# Redesigning a minibinder for UDP-N-acetylglucosamine 2-epimerase

The target was UDP-N-acetylglucosamine 2-epimerase.

Target sequence: MRKICVVTGTRAEYGLLRFMIERIRNSPKLDLQVIAAGMHLSPEFGLTYREIEKDGFRIDRKVEMLLSSDTSVGIAKSMGLAMIGFADVFDELKPDLLLVLGDRYEIFAASSSAMITRIPIAHLHGGEITEGAFDEAIRHSITKMSHIHFVAT

Starting binder: MTAKELKKKFRKVQKNYRKDPSKAGIELELLLIEFLENADDMSKEDKKSVLKELKKIQKDQMERRQ

Here is the predicted structure of the unmutated complex.
């Protein structure tokens, strides 16, 4: 079965991906893998990965990446931790395709690790509200690394 | 479904994209799932031709967002 790995880093991203996740899980021909990263693993924001589990989806791996610093240096270091974690997770799970949505830095880290480890990327982006001045640059970078991309609603 | 059938569906969605971008986006996501479900039954050449069609849609989307 073709292994489809979905990475999600926020409650908002999960909300937009949930339809796709459910369709992949219910497919007789696809094998769903779910990775929770970013804000999903923040105790301060309520460990929102629990909403994924409450919906009946198994989380195959969690990628710890958050640092308490919100400076650009802190974000860059958090992205480094994420890339290290994704490299190991991708080696273990061996996905046939990475499916990601949005342009947050954890999604950029996941996409970058997948590109280097030669995992094809399907990238969705739509009306998601992203924070920070560099989100357009991240979006274009992920688009360039992707084998497939759509503008989702 | 075959590669030929998938390409026809992608072309139809592409034609409708200007009229209703939100609906077309949902349809592309569903077609992506269908492609992934059928990819093991396709030759390497057929998968390549479907991906070529997807890249054409991708180019149109990028031009609209610029």
């Amino acid at each position: 079965m073709r292994k489809i790995c979905v990475v999600t880093g926020t409650r908002a991203e999960y909300g937009l991906l949930r339809f796709m996740i459910e369709r992949i899980r219910n497919s007789p021909k696809l094998d769903l893998q779910v990775i929770a990263a970013g804000m999903h693993l923040s105790p301060e924001f309520g460990l929102t990965y629990r909403e994924i589990e409450k919906d009946g989806f198994r989380i195959d791996r969690k990628v710890e990446m958050l640092l308490s610093s919100d400076t650009s240096v802190g974000i860059a270091k958090s992205m480094g931790l994420a890339m290290i974690g994704f490299a190991d997770v991708f080696d273990e799970l061996k996905p046939d395709l990475l499916l990601v949505l949005g342009d947050r830095y954890e999604i950029f880290a996941a996409s970058s690790s997948a590109m280097i480890t030669r995992i094809p990327i399907a990238h969705l982006h739509g009306g998601e509200i992203t924070e920070g001045a560099f989100d357009e640059a991240i979006r274009h970078s992920i688009t360039k690394m992707s084998h497939i991309h759509f503008v989702a609603t | 479904m075959t590669a030929k059938e998938l390409k026809k569906k992608f072309r139809k969605v592409q034609k409708n994209y200007r009229k209703d971008p939100s609906k077309a986006g949902i349809e592309l996501e569903l077609l992506l799932i269908e492609f992934l479900e059928n990819a093991d039954d396709m030759s390497k050449e057929d998968k390549k031709s479907v991906l070529k069609e997807l890249k054409k849609i991708q180019k149109d989307q990028m031009e609209r967002r610029q």

Every structure here, and every verdict on whether binding rose, fell or held steady, was computed rather than measured.

Mutant 1 made four substitutions in the starting binder: L30->I, I33->L, L54->F and Q61->S. On the target, the old residues touched F19, M20/I24, I148/F150 and V151, respectively. Predicted binding was essentially unchanged, so the starting design stayed. The new hydrophobic residues kept their partners, probably explaining the tolerance. Binder S61 lacked the glutamine's hydrogen bond to the target's V151 backbone, but binder Y17 supplied one.

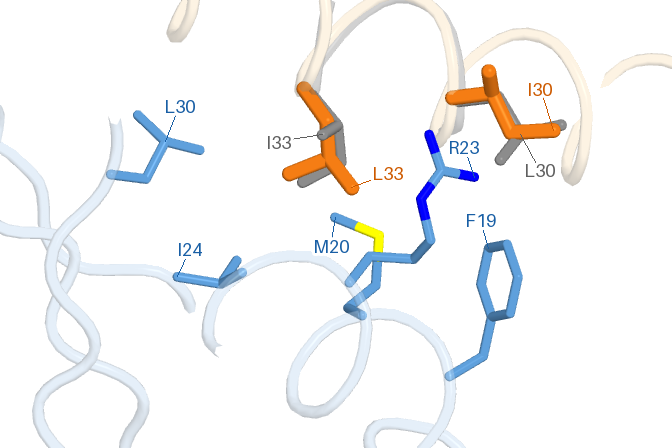
I33->L and L30->I near target F19, M20 and I24, with old side chains gray, new ones orange and target residues blue. Throughout, dashed lines are the polar contacts of just the one model drawn; the text goes by what most predictions agree on, which may be fewer bonds.

Mutant 2 tried L32->F in the binder's second helix, where leucine lay against target I148 and F150. Computed binding went up, making this the best design so far. The ring kept both partners and also reached target L97 and A122, suggesting that it filled this hydrophobic surface more completely.

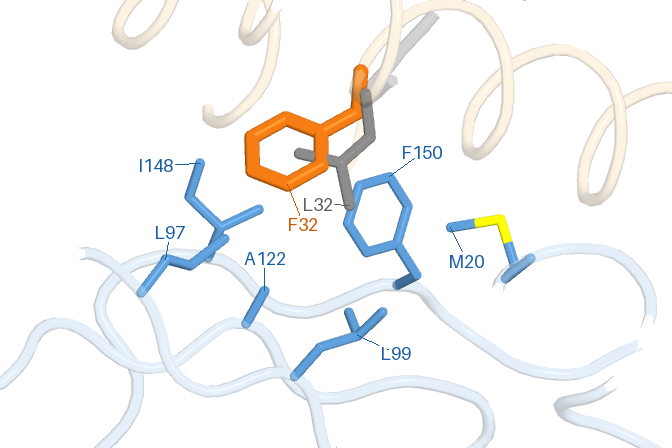
L32->F among target L97, A122, I148 and F150.

Mutant 3 combined L36->I, E37->Y, L51->W and K55->E. Binder L36 touched target I4, L30 and L97, while E37 formed a salt bridge with target R23 and a hydrogen bond with S27. Binder L51 and K55 grazed target I148 and H147. The mutant ranked far worse and was dropped. It could not be placed reliably, so losing the glutamate's polar contacts was only one possible cause.

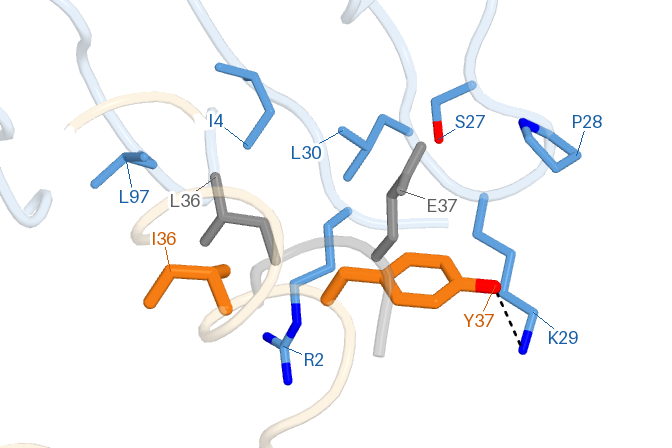
E37->Y and L36->I near target I4, S27, K29 and L97.

Mutant 4 carried I33->V, A39->P, L54->H and Q58->M. Binder I33 nestled against target M20, R23 and I24, and A39 brushed target R2. Binder L54 covered target I148 and F150, and Q58 hydrogen-bonded to the target's H149 backbone. Predicted binding fell sharply, and the set was discarded. No dependable complex emerged. Proline may have disturbed the helix, but its effect was not isolated.

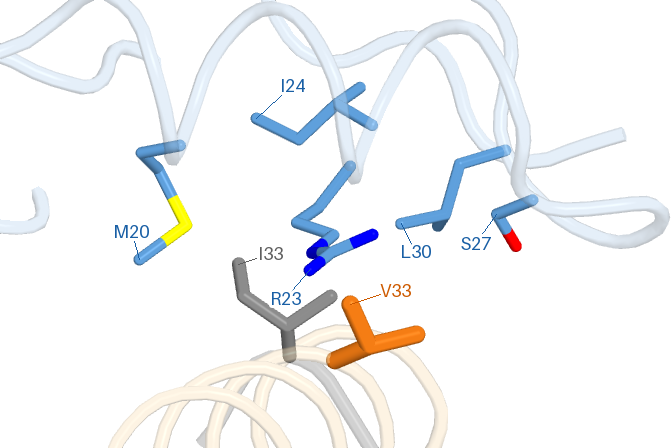
I33->V beside target M20, R23 and I24.

Mutant 5 paired E29->R with K55->M. Binder E29 sat against target M20, L124 and F150, while K55 skimmed target H147. Predicted binding improved, and both substitutions were kept. The arginine added target F19 and hydrogen bonds to the backbone of H125 and V151, whereas the methionine remained peripheral. Replacing a carboxylate in greasy surroundings with a longer chain that reached backbone oxygens plausibly helped, though neither change was tested alone.

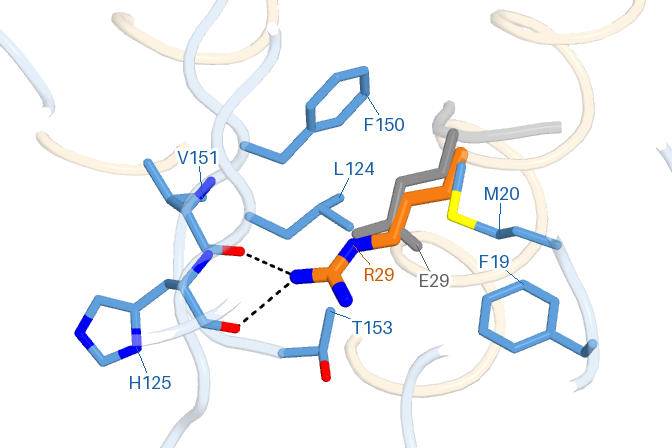
E29->R among target F19, M20, H125, F150 and V151.

Mutant 6 introduced S22->L and N38->W at binder positions that made only glancing contact with target T153 and K29, respectively. It ranked better and became the best design so far. The tryptophan settled against target K29, while the leucine stayed marginal and binder R29 lost its bond to target H125. A broad ring against lysine's hydrocarbon stem could explain the gain, but the credit belonged to the pair.

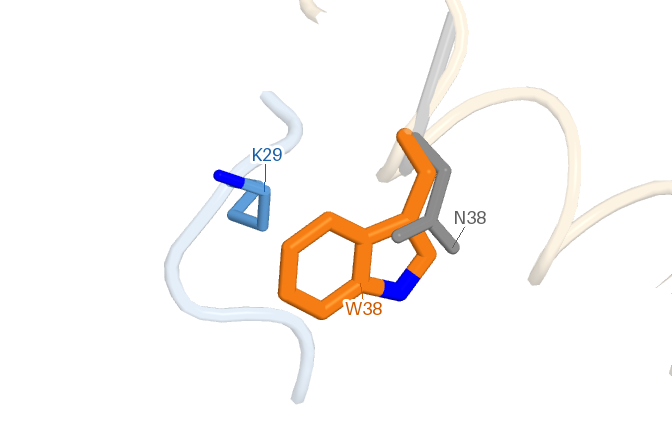
N38->W beside target K29.

Mutant 7 made the single substitution A39->L, where alanine just reached target R2. This was predicted to be very harmful, and alanine stayed. Leucine pressed against that arginine and the binder shifted, with its R29 losing target F150 and V151 while regaining H125. A larger hydrophobic group here may have pulled the interface out of register.

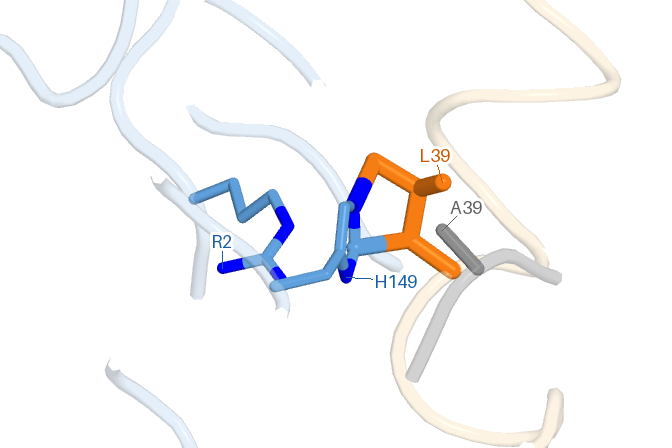
A39->L with target R2 and H149, the old binder overlaid on the new pose.

Mutant 8 brought together L22->F, L28->P, E34->R and Q61->M. Binder L28 rested on target F150, while the other three lightly brushed target T153, R23 and V151. Computed binding dropped steeply, so none was retained. No new residue held a consistent target contact, and binder R29 lost target F19. Proline within the second helix was a likely culprit, since it cannot donate a helical backbone hydrogen bond.

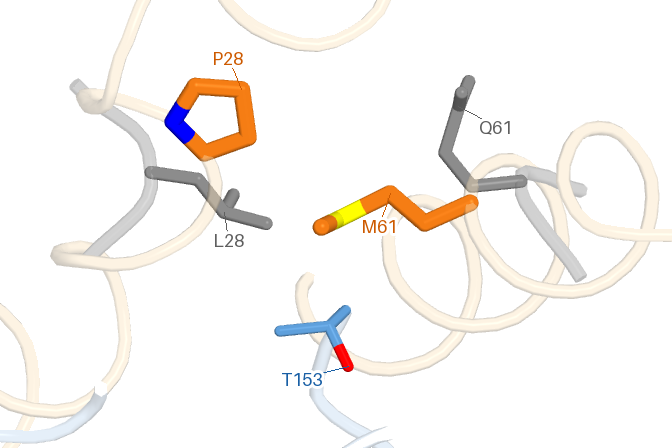
L28->P and Q61->M with target T153, the old binder overlaid on the new pose.

Mutant 9 joined L36->I with A39->F. Binder L36 contacted target R2, I4, L30 and L97, and A39 grazed the same arginine. The pair ranked far worse and was set aside. Phenylalanine took over the contact with target R2, while binder R29 lost target F19, F150 and V151. The resemblance to mutant 7 suggested that hydrophobic bulk at position 39 was again disruptive.

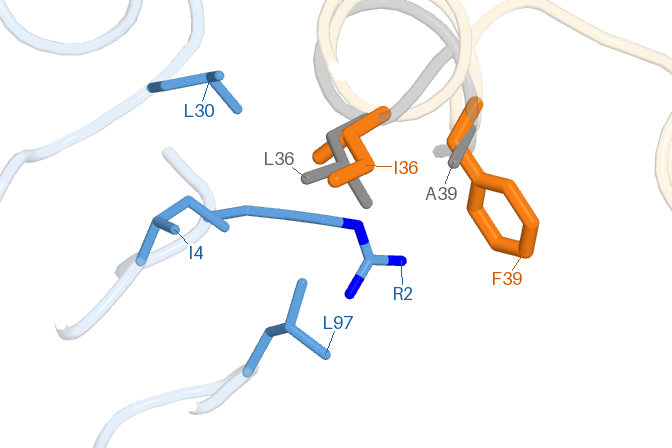
L36->I and A39->F near target R2, I4, L30 and L97.

Mutant 10 tested L22->Y and R29->F. Binder L22 skimmed target T153, while R29 lay across target F19, M20, L124 and F150 and hydrogen-bonded to the V151 backbone. Predicted binding was greatly reduced, and neither was kept. Tyrosine found target A152, and phenylalanine touched target M20, L99 and F150 without the hydrogen bond. Binder F32, I33 and L36 all lost contacts, so the rigid ring may have unsettled its neighbors.

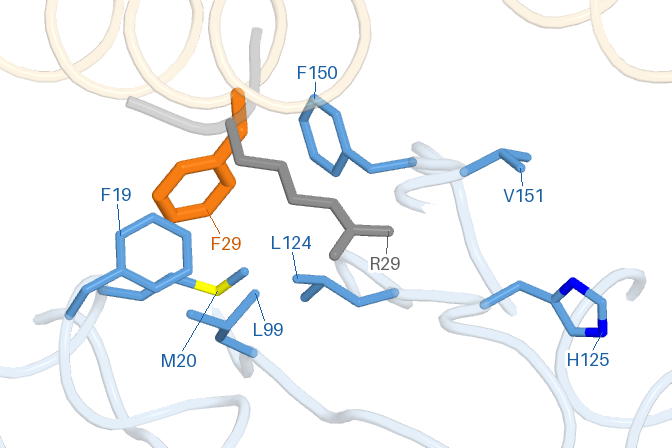
R29->F among target M20, L99, F150 and V151.

Mutant 11 made I33->E and E37->N. Binder I33 sat against target M20, R23 and I24, and E37 bonded to target R23 and S27. Computed binding went down heavily, and the pair was rejected. The binder's position was uncertain, but putting a charge against a hydrophobic patch while removing a salt bridge offered a reasonable explanation.

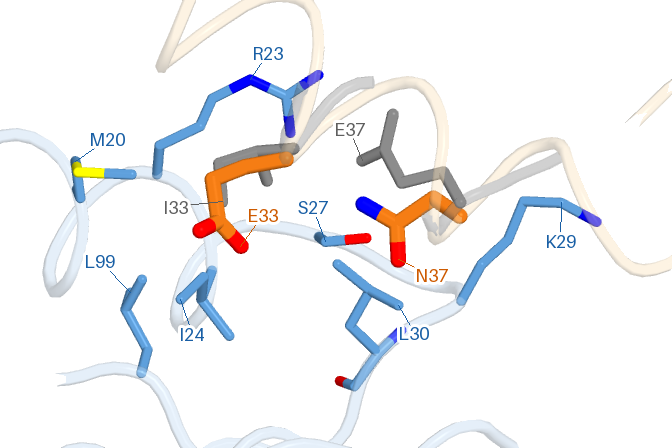
E37->N and I33->E near target M20, R23, I24 and S27, overlaid on the earlier pose.

Mutant 12 exchanged L30->R and R65->L. Binder L30 leaned on target F19 and R23, while R65 just reached target A152. The result ranked far below the best design so far, which stood. The new arginine sat near the positive target R23, and binder I26 and R29 both lost target F19. Repulsion and lost packing probably outweighed the gains, which included binder L65 touching target V151 and binder E34 pairing with target R23.

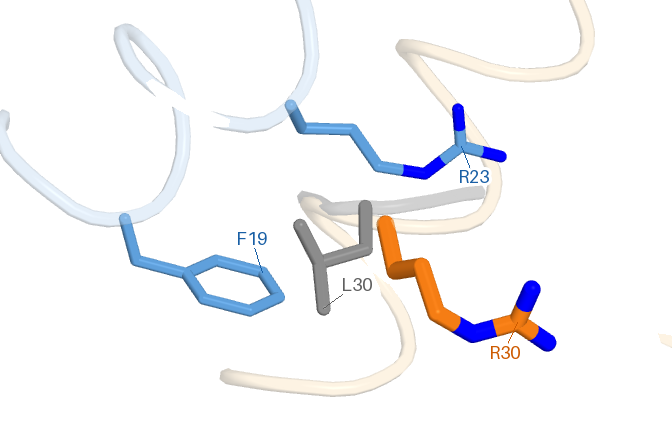
L30->R beside target F19 and R23.

Mutant 13 contained F32->V, I33->Y, W38->D and D40->M. Binder F32 covered target L97, A122, I148 and F150, and I33 met the target helix around M20. Binder W38 lay on target K29, and D40 formed a salt bridge with target R2. Together they were predicted to be very harmful and were discarded. Without a trustworthy model the cause stayed open, though shrinking one central side chain while enlarging its neighbor could have spoiled the fit.

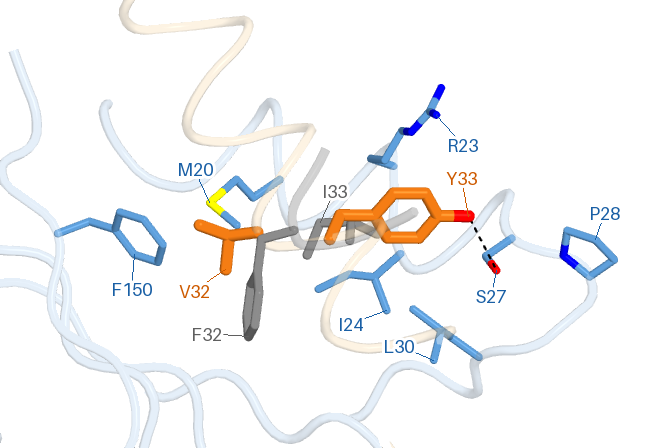
I33->Y and F32->V near target M20, R23, I24 and F150.

Mutant 14 combined R29->K, L30->I, F32->E and R65->K. The first three binder positions spanned the hydrophobic surface from target F19 to F150, while the last grazed target A152. Predicted binding plunged, and nothing carried forward. No clear binding arrangement was found. The likeliest cause was F32->E, which put a charge where a ring had met nonpolar side chains, as the other changes were conservative.

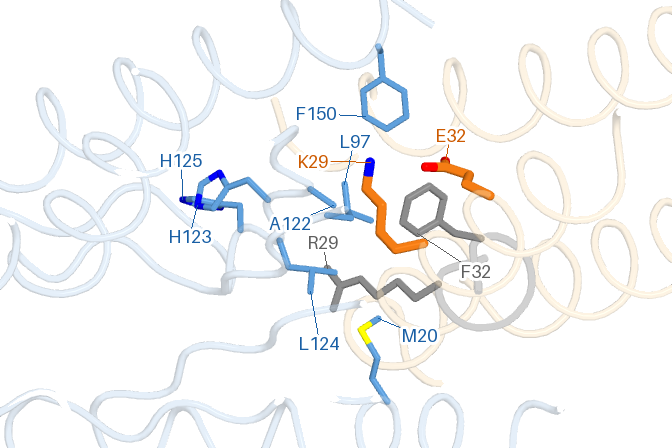
R29->K and F32->E near target M20, L97, L124 and F150.

Mutant 15 placed L54->Q and Q58->R in the binder's third helix. Both old residues touched target F150, and the glutamine also hydrogen-bonded to the target's V151 backbone. It ranked much worse and was dropped. In a shifted complex, binder Q54 had no lasting contact, R58 bonded to the backbone of target H123, and F32 lost target I148. The pair seemingly drew the binder away from the target strand carrying F150.

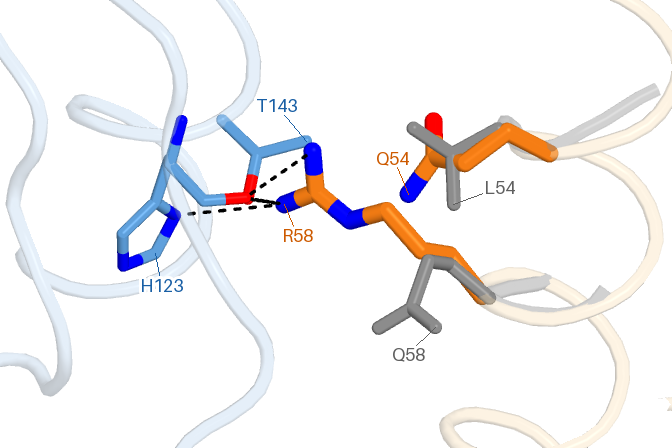
Q58->R and L54->Q with target H123 and T143, the old binder overlaid on the new pose.

Mutant 16 paired M55->F with Q58->K. Binder M55 brushed target H147, while Q58 engaged target F150 and the V151 backbone. Computed binding fell a long way, so neither stayed. Phenylalanine reached target V151, but lysine found no stable partner and binder R29 lost its own bond to V151. The added packing apparently did not repay the lost backbone hydrogen bonds.

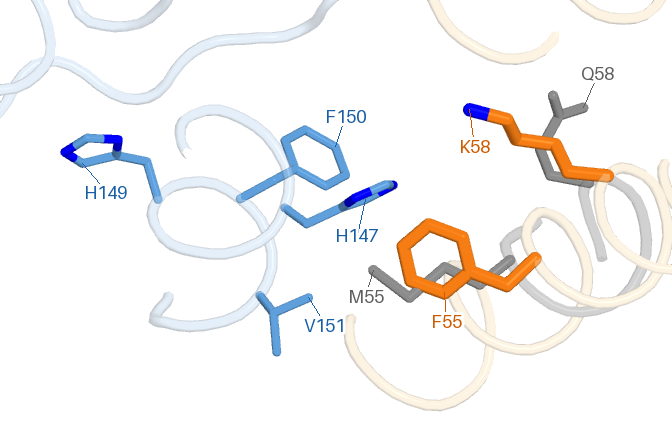
Q58->K and M55->F near target H147, H149, F150 and V151.

Mutant 17 tried L22->H, where leucine had only slight contact with target T153. It was predicted to be harmless but offered no clear gain, so leucine remained. Histidine was equally peripheral, which probably explained the tolerance. Elsewhere, binder R29 regained target H125 and binder L54 regained target I148, without evident benefit.

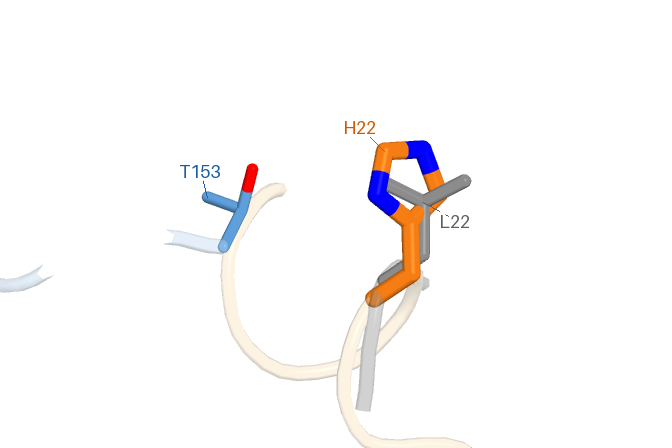
L22->H beside target T153.

Mutant 18 carried R29->A, A39->R, D46->E and L54->H. Binder R29 touched target F19, M20, L124 and F150 and bonded to the V151 backbone. Binder A39 skimmed target R2, D46 had no regular partner, and L54 rested on target F150. Predicted binding improved, and all four were adopted. Binder H54 kept target F150 and added a hydrogen bond to the H149 backbone, while binder Y17 now bonded to the target's V151 backbone. Binder A29 still touched target M20 and F150, and E46 stayed unengaged. The new bonds may have offset reduced packing by binder F32 and the like charges of binder R39 against target R2, but the contacts did not fully explain the gain.

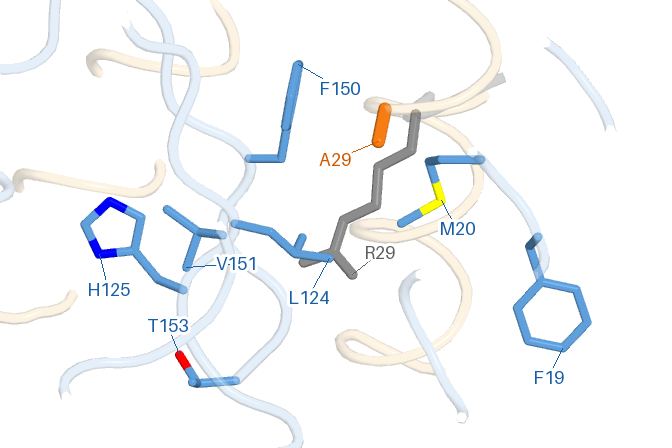
R29->A among target F19, M20, L124, F150 and V151.

Mutant 19 made E37->D and Q61->K. Binder E37 bonded to target R23 and S27 and lay against target S27, K29 and L30, while Q61 touched target V151. Predicted binding was sharply reduced, and both were rejected. Aspartate kept the polar bonds but lost the packing, lysine disengaged, and binder Y17 and H54 lost their bonds to the target backbone. The shorter acid may have tugged the binder out of position, though the lysine could also have been responsible.

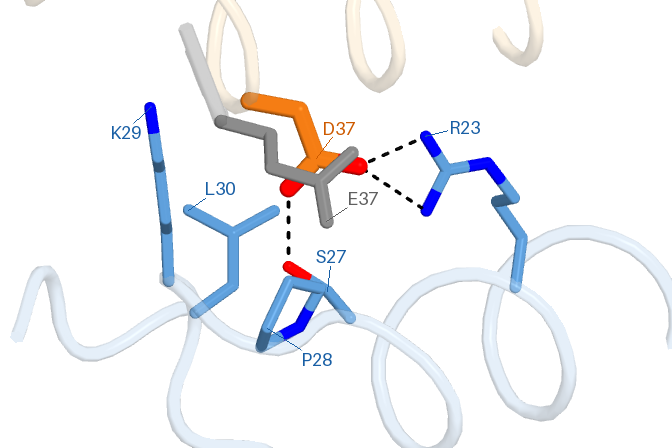
E37->D near target R23, S27, K29 and L30.

The overall best was mutant 18, which ranked far better than the start in predicted binding. It carried S22->L, E29->A, L32->F, N38->W, A39->R, D46->E, L54->H and K55->M.

Final binder: MTAKELKKKFRKVQKNYRKDPLKAGIELALLFIEFLEWRDDMSKEEKKSVLKEHMKIQKDQMERRQ

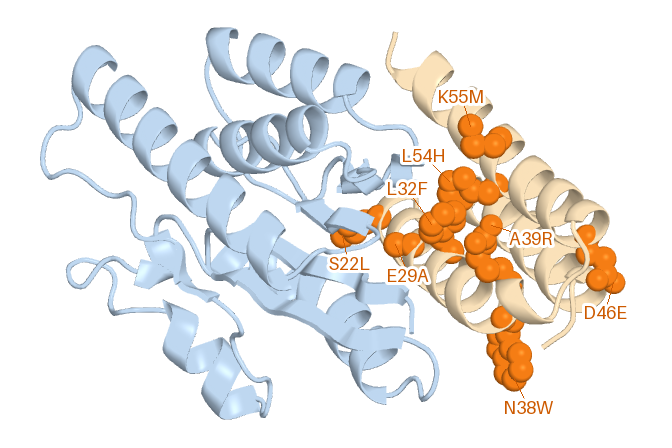
The final complex, with the target pale blue, the binder pale orange and side chains that differ from the start as orange spheres.

The predictions favored a hydrophobic face on the binder's second helix, with I26, L30 and I33 against the target helix bearing F19, M20 and I24, and binder L28 and F32 against target F150. Phenylalanine at 32 was the only improvement demonstrated alone. Binder position 29 accepted arginine or alanine, depending on the accompanying changes. Beside this core, the binder's acidic E37, D40 and D41 paired with target R23, R2 and K29. Along the target strand, the models favored side chains that hydrogen-bond to backbone: binder Y17 to target V151, H54 to H149, and Q58 to H147 and H149. Binder Q61, M62 and R65 added packing around target V151.

The predictions disfavored large hydrophobic residues at binder position 39. Other warnings came only from combined substitutions and were less certain: avoid proline in the second helix, charges at 30, 32 or 33, an aromatic ring at 29, a positive residue at 58, and replacing the glutamate at 37.